# Mutational trials of a minibinder against an ESX-1 secretion-associated protein

The target was an ESX-1 secretion-associated protein from Mycetocola.

Target sequence: MSDKIALDMSMLRAHASRIDQVASDVGEAAAAARSMNVAGGAFGLMCSFLVPPALVAVTSMERMLSASQRAIEHTATQLREIADEAEQREEDNIALIRELERGLPR

Starting binder sequence: DSEDAEDLRELARLALKISKLVVELAKNPDDEDAEERAEELERLLREAGKVFRRVLRSSDADGEAVEAVAEAFQAFFREVRRFLRRFRQ

Co-folded model of the target and the binder:
């Protein structure tokens, strides 16, 4: 595999790993949101007119964070797939060139 | 896109702050600091809207994942605004 392609794809995979860390950070925020929602006592001591709409807003936040986490994870997966495909194509090209070179010196 | 991932992380941070203020306002609606919290909540909503719009503008046509985030954010934004209307009236 070409040294240039290997270096480029290594950098792309490092970038994908940084994006995975971002997804993990968003997942931690989603877990924090679930704690607000299921803490049991967050709204249980007080029955106010604002509690039902607050619960709906917090539930909506958790759903948004989970969707964001999945979108970010998808991006990291796509970057790794791009790197894998580029490396496979380069390996195929190198194999073809070597086959042609073996045919030349007869 | 890495810029979109960073913006989504920032959006997550803003959303968590927004939700903490929602909970605080719901628990203590008559607190002497309640109006200041509502003003901060509105400021954070505007900032979150700016970050979200940036994500929508920079996203390529990966429609399914971005569309799911967009729908979920719009629902979140709508429900927080609904909460604020109830708080102010």
């Amino acid at each position: 595999m070409s040294d240039k392609i290997a270096l480029d794809m290594s950098m792309l995979r490092a970038h994908a790993s940084r994006i995975d860390q971002v997804a993990s950070d968003v997942g931690e925020a989603a877990a924090a949101a679930r704690s607000m929602n299921v803490a049991g006592g967050a709204f249980g001591l007080m029955c106010s007119f604002l509690v039902p709409p607050a619960l709906v807003a917090v539930t909506s936040m958790e759903r948004m964070l989970s969707a964001s986490q999945r979108a970010i994870e998808h991006t990291a997966t796509q970057l790794r797939e791009i790197a894998d495909e580029a490396e496979q194509r380069e390996e195929d090209n190198i194999a073809l060139i070597r086959e042609l070179e073996r045919g030349l010196p007869r | 896109d890495s810029e979109d991932a960073e913006d989504l992380r920032e959006l997550a941070r803003l959303a968590l702050k927004i939700s903490k203020l929602v909970v605080e306002l719901a628990k203590n609606p008559d607190d002497e600091d309640a109006e200041e919290r509502a003003e901060e909540l509105e400021r954070l909503l505007r900032e979150a809207g700016k970050v979200f719009r940036r994500v929508l503008r920079s996203s390529d046509a990966d429609g399914e994942a971005v569309e799911a985030v967009a729908e979920a954010f719009q629902a979140f934004f709508r429900e927080v605004r609904r909460f604020l209307r109830r708080f102010r009236q």

All structures and binding effects reported here were predicted by computation, not measured in a laboratory.

## Trial 1

In our computational screen, A5Q+D62N+F83N was predicted to weaken binding greatly relative to the starting design, which remained the parent sequence. The variant could not be placed reliably on the target. In the parent, binder A5 lay against target I72, and binder F83, in helix 3, covered target L50, P53 and A54. The binder's loop residue D62 was peripheral. Putting polar amides at two nonpolar contacts may have been costly, although no mutation was tested alone.

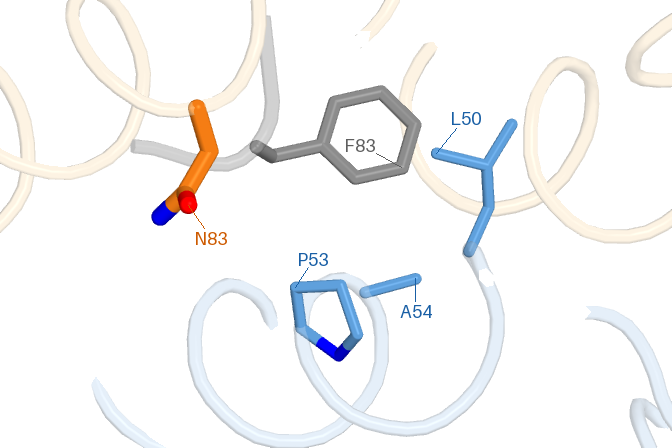
F83N overlaid on the parent's pose near target L50, P53 and A54, with the old side chain gray, the new one orange and target residues blue. The close-ups each come from a single predicted structure, whose polar contacts are dashed; the text goes by what most predictions agree on, which may be fewer bonds.

## Trial 2

For S2L+A65K, the computed call was better binding, and this variant became the parent sequence. At the start of binder helix 1, S2 had hydrogen-bonded to target H15 and touched I19. Leucine gave up that bond but spread across target H15, R18 and I19. In binder helix 3, K65 kept the contact with target A71 and reached H74. Both longer side chains plausibly buried more surface, but their contributions were not separated.

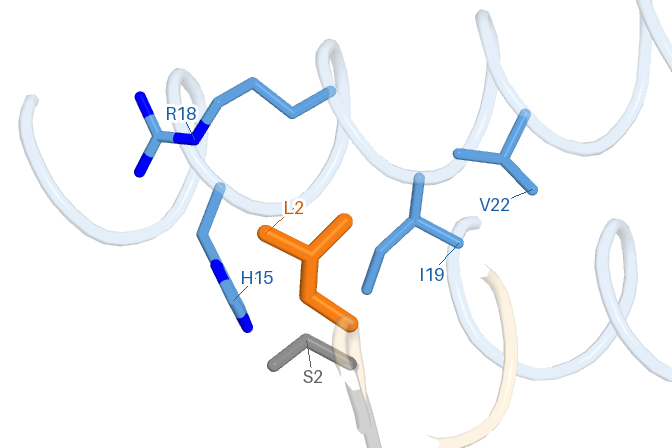
S2L beside target H15, R18, I19 and V22.

## Trial 3

With L2W+F83W, predicted affinity worsened, and the parent sequence was retained. Binder W2 held target I19 but lost H15 and R18. Binder W83 kept the phenylalanine's contacts and added a hydrogen bond to the backbone of target L50. Elsewhere, binder A5 and V23 separated from target V22 and M36, respectively, suggesting that the bulky indoles disturbed the seating of helix 1.

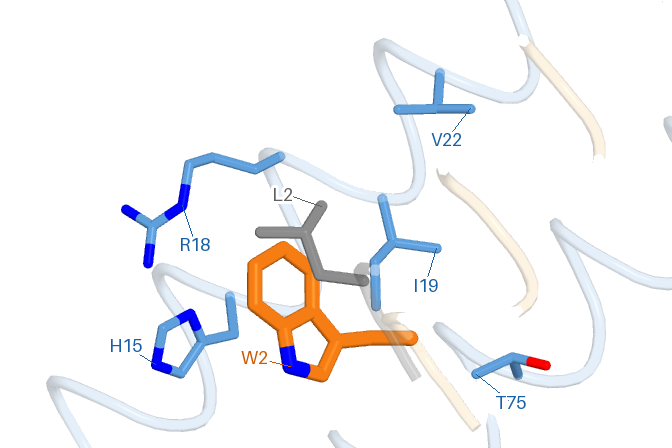
L2W with target H15, R18, I19 and V22.

## Trial 4

E79H+F83W seemed, in the model, to hurt binding severely and was discarded. In binder helix 3, E79 had rested against target V56 and A57, whereas histidine only grazed S60. Binder W83 again bonded to the backbone of target L50, but binder P29 lost that residue and binder R86 lost target P53. The extra hydrogen bond apparently could not offset the reduced packing.

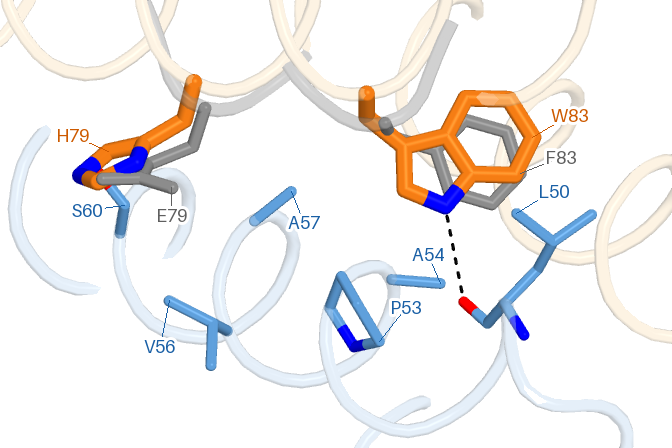
F83W and E79H near target L50, P53, A54, V56, A57 and S60.

## Trial 5

The screen predicted that A72E+R86A would leave binding about unchanged, so the parent sequence stood. Binder E72 met target M64 as alanine had, presumably through the nonpolar stem of its side chain. Shortening binder R86 nearly removed its contact with target P53, which suggested that this arginine was dispensable.

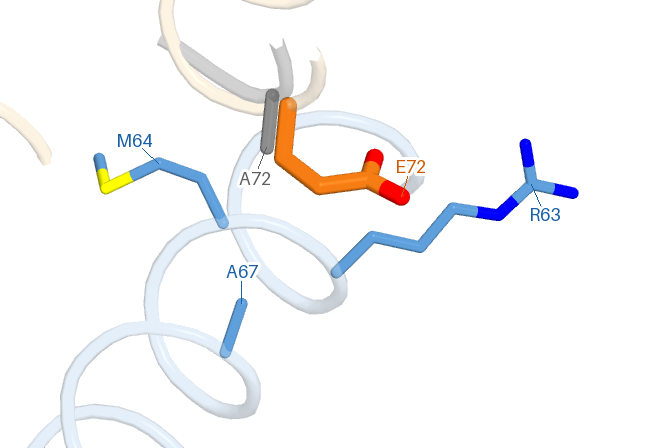
A72E beside target R63, M64 and A67.

## Trial 6

L8D+R9S+L25E drew a prediction of much worse binding and was dropped. No dependable complex emerged. In the parent's helix 1, L8 contacted target I72, while R9 lay along target V22 and V26 and formed a salt bridge with D25. Binder L25 only brushed target L50. Losing the salt bridge while placing carboxylates near hydrophobic surface offered a plausible combined explanation.

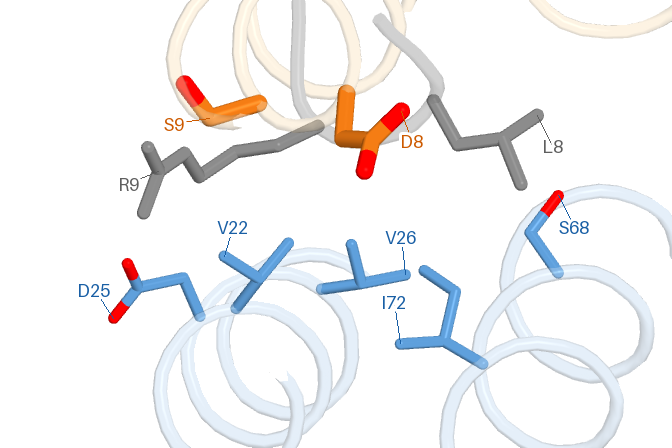
L8D and R9S overlaid on the parent's pose near target V22, D25, V26, S68 and I72.

## Trial 7

Predicted affinity fell sharply with E6F+S19Y+A26D, and the parent sequence was kept. The binder's position was again uncertain. Binder E6 had been marginal, but S19 had fitted against target M36 and M61, and A26 had touched target L50, with a backbone hydrogen bond to S48. Tyrosine may have crowded the methionines, and aspartate would have brought charge beside a leucine.

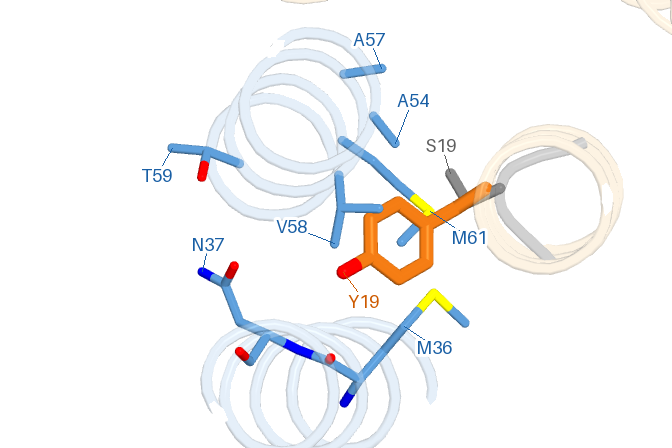
S19Y overlaid on the parent's pose near target M36, A54, A57, V58 and M61.

## Trial 8

K20L+P29R+R86K appeared computationally to harm binding greatly and was not carried forward. Locally, little was lost: binder L20 engaged target M36, loop residue R29 added target F49 to the proline's L50 contact, and binder K86 retained target P53. However, the binder shifted, pulling its A15 away from target M61 and its L16 from target A29 and A32. Removing the rigid proline may have contributed to this movement.

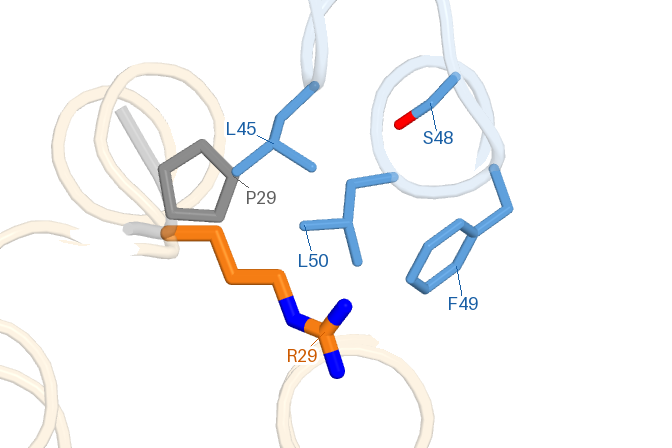
P29R with target L45, S48, F49 and L50.

## Trial 9

In the screen, D1S+E79D was predicted to make little difference to binding, leaving the parent sequence in place. Binder position 1 scarcely reached target I19 and T75 with either side chain. Binder D79 preserved the contacts with target V56 and A57 and hydrogen-bonded to S60. The shorter acid thus seemed tolerated, although its new bond brought no evident net benefit.

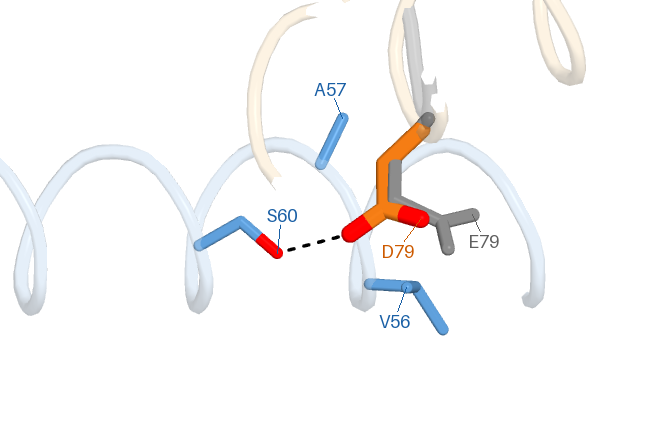
E79D beside target V56, A57 and S60.

## Trial 10

The computed verdict on L2D+L16F+K65A was worse binding, and the variant was set aside. Binder D2 hydrogen-bonded to target H15 but lost R18 and I19, and binder A65 no longer reached target H74. Midway along binder helix 1, F16 gained target M36 at the expense of A29 and A33. Binder R9 also lost packing against target D25. As with the original serine, a polar bond at binder position 2 seemed a poor substitute for broader coverage, though the other mutations confounded this reading.

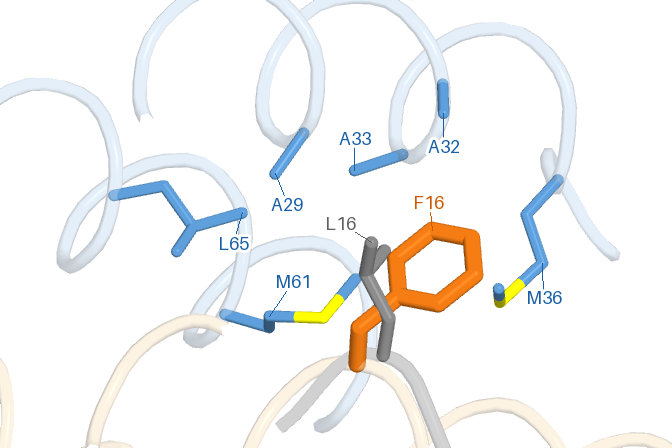
L16F among target A29, A32, A33, M36 and M61.

## Trial 11

Modelled affinity dropped steeply for A12S+K27R+E79W, which was rejected. The prediction gave no trustworthy binding arrangement. In the parent, A12 lay close to target V26, A29 and L65, and K27 skimmed target F43 and M46. Only binder E79 made substantial contact, with target V56 and A57. Tryptophan may have been too large there, but the effects of the other mutations remained unknown.

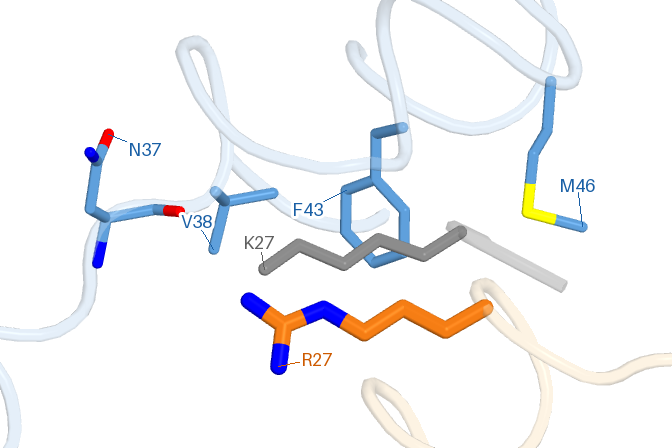
K27R near target N37, V38, F43 and M46.

## Trial 12

Computation suggested that A5W+E79V hurt binding, so the parent sequence continued. Binder W5 kept target I72 and traded V22 for I19 and T75, while binder L2 lost target I19. Binder V79 retained target V56 and A57, but binder V23 lost target M36 and F43. The indole may have displaced its neighbor rather than filling empty space.

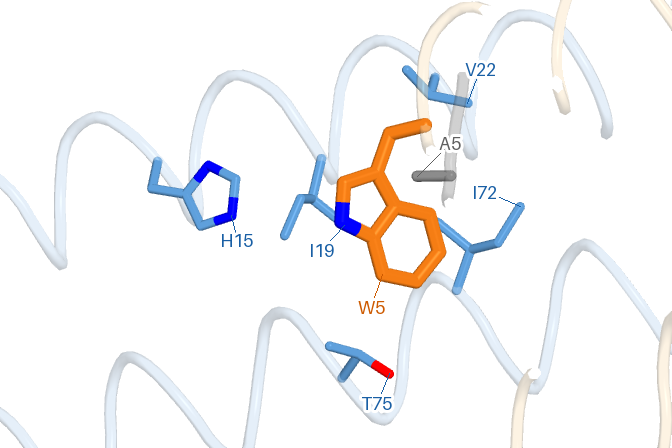
A5W among target H15, I19, V22, I72 and T75.

## Trial 13

Our screen predicted essentially unchanged binding for K20I+F83V, which was not adopted. Binder I20 stayed as marginal to target M36 as lysine had been. Binder V83 still contacted target L50, P53 and A54, and gains and losses elsewhere appeared to balance. This nonpolar patch therefore did not seem to require an aromatic ring.

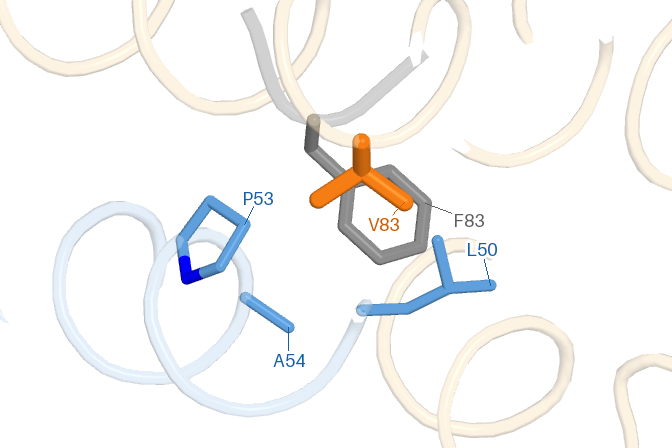
F83V against target L50, P53 and A54.

## Trial 14

For S19F+K27I+E79Y, the predicted call was far worse binding, and the parent sequence remained. No credible placement was obtained. Aromatic rings replaced binder S19, next to target M36 and M61, and binder E79, next to target V56 and A57. The binder's K27 had been peripheral. Earlier variants with rings at either binder position 19 or 79 had also fared badly, consistent with limited room, although each carried other mutations.

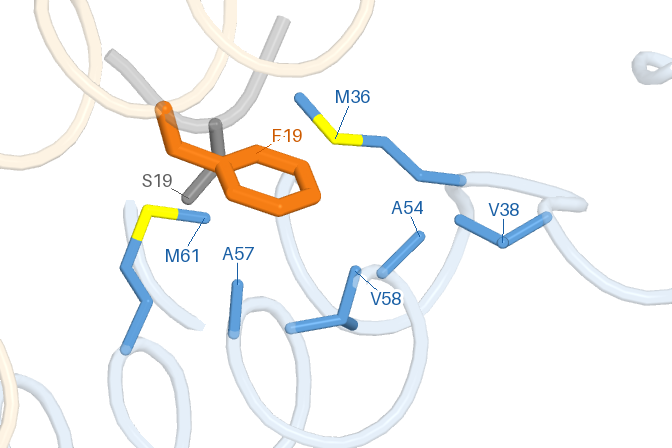
S19F near target M36, V38, A54, A57, V58 and M61.

## Trial 15

With S19G+K27Q+A72K, predicted affinity improved, and this variant became the parent sequence. Binder G19 made only faint contact with target M36, V58 and M61. Near the end of binder helix 1, Q27 hydrogen-bonded to the backbone of target loop residues N37 and V38, and binder V23 moved its contact from target F43 to V38. Binder K72 kept target M64 and added A67.

Glutamine's amide can both donate and accept hydrogen bonds, which suits exposed loop backbone, and glycine may have allowed a closer approach. No single mutation could be credited.

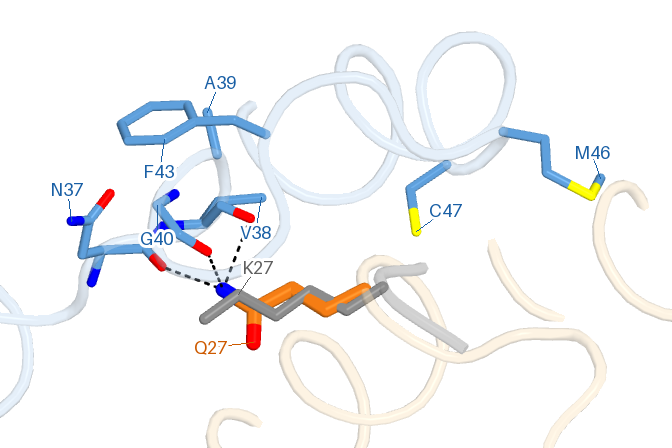
K27Q beside target N37, V38, A39, G40 and F43.

## Trial 16

L8Y+L16V+V69I seemed not to matter for modelled binding, and the new parent sequence was kept. Binder Y8 added target S68 to its I72 contact, and binder I69 added target A71 to A67. The shorter binder V16 held target A29 but lost A32 and A33, while binder L2 lost target I19. These gains and losses may have cancelled.

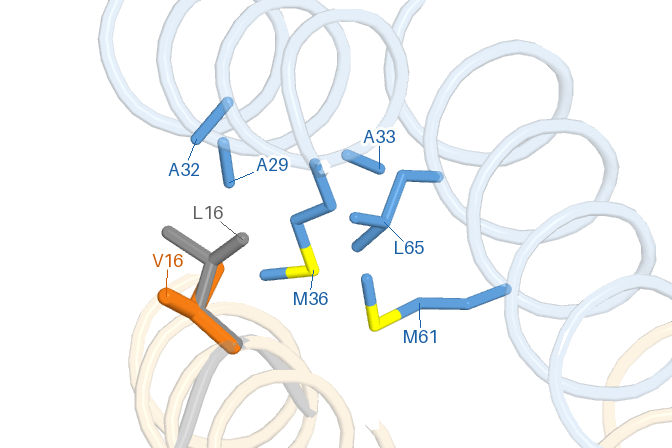
L16V near target A29, A32, A33, M36 and M61.

## Trial 17

In the computational screen, A12R+K72G was predicted to weaken binding and was discarded. Binder R12 extended beyond target V26 to D25 and A29, but binder R9 lost packing against target D25, and binder L2 and A5 lost target I19 and V22, respectively. Binder G72 gave up target A67 and nearly all contact with M64. Arginine may have crowded helix 1, while glycine removed a contacting side chain and may have destabilized helix 3.

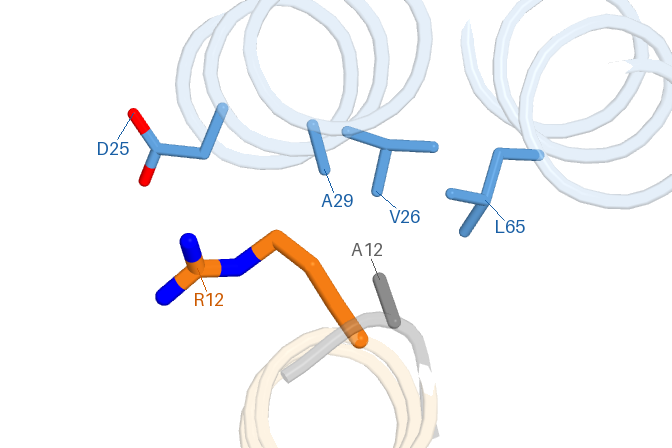
A12R beside target D25, V26, A29 and L65.

## Trial 18

L2F+A75P received a computed call of no real difference, so the parent sequence stood. Binder F2 covered target H15, R18 and I19 just as leucine had. Binder position 75 remained at the fringe of target S60. Proline usually disrupts a helix, and the contacts did not explain why it was tolerated here.

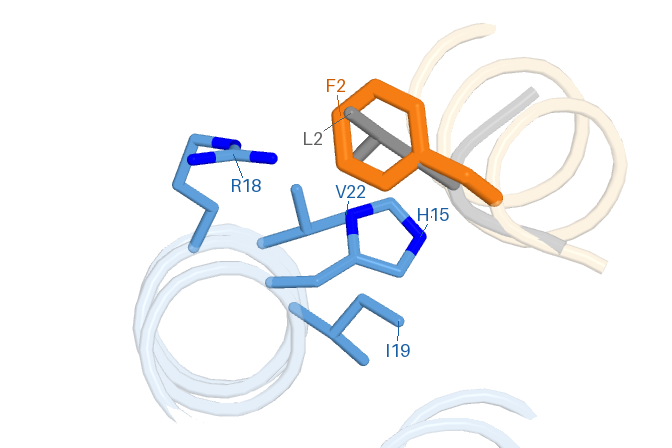
L2F with target H15, R18, I19 and V22.

## Final design and target preferences

The best design came from trial 15 and carried S2L+S19G+K27Q+A65K+A72K. It was predicted to bind far better than the starting design, with a confidently modelled interface.

Final binder sequence: DLEDAEDLRELARLALKIGKLVVELAQNPDDEDAEERAEELERLLREAGKVFRRVLRSSDADGEKVEAVAEKFQAFFREVRRFLRRFRQ

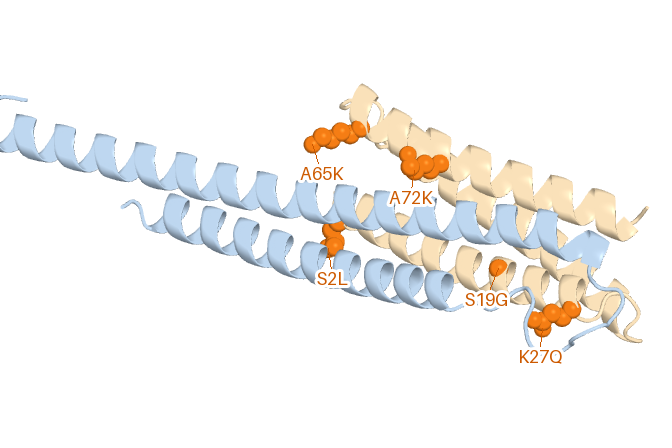
The final complex, with the target pale blue, the binder pale orange and side chains that differ from the start shown as orange spheres.

The predictions favored a largely nonpolar interface along binder helices 1 and 3, although preferences at individual positions were inferred from combined mutations. In helix 1, they favored leucine or phenylalanine at position 2 over target H15, R18 and I19, and small residues at binder positions 5, 12, 19 and 26. Binder L8 covered target I72, and an aliphatic side chain at binder position 16 suited the alanine-rich surface around target A29. Polar anchoring came from binder R9, paired with target D25, and binder Q27, bonded to the target backbone at N37 and V38.

In helix 3, the favored design extended K65 to target H74 and K72 across target M64 and A67, while its unmutated F76 covered target S60, M61 and M64. Glutamate or aspartate suited binder position 79, and phenylalanine or valine suited position 83 against target L50, P53 and A54.

The predictions disfavored variants with tryptophan at binder positions 2, 5 or 83, rings at 19 or 79, or arginine at 12. Those that put polar groups at the nonpolar contacts of binder positions 8, 26 and 83, or replaced binder R9 or P29, also fared poorly. New local contacts tended not to help when they came at the cost of packing elsewhere.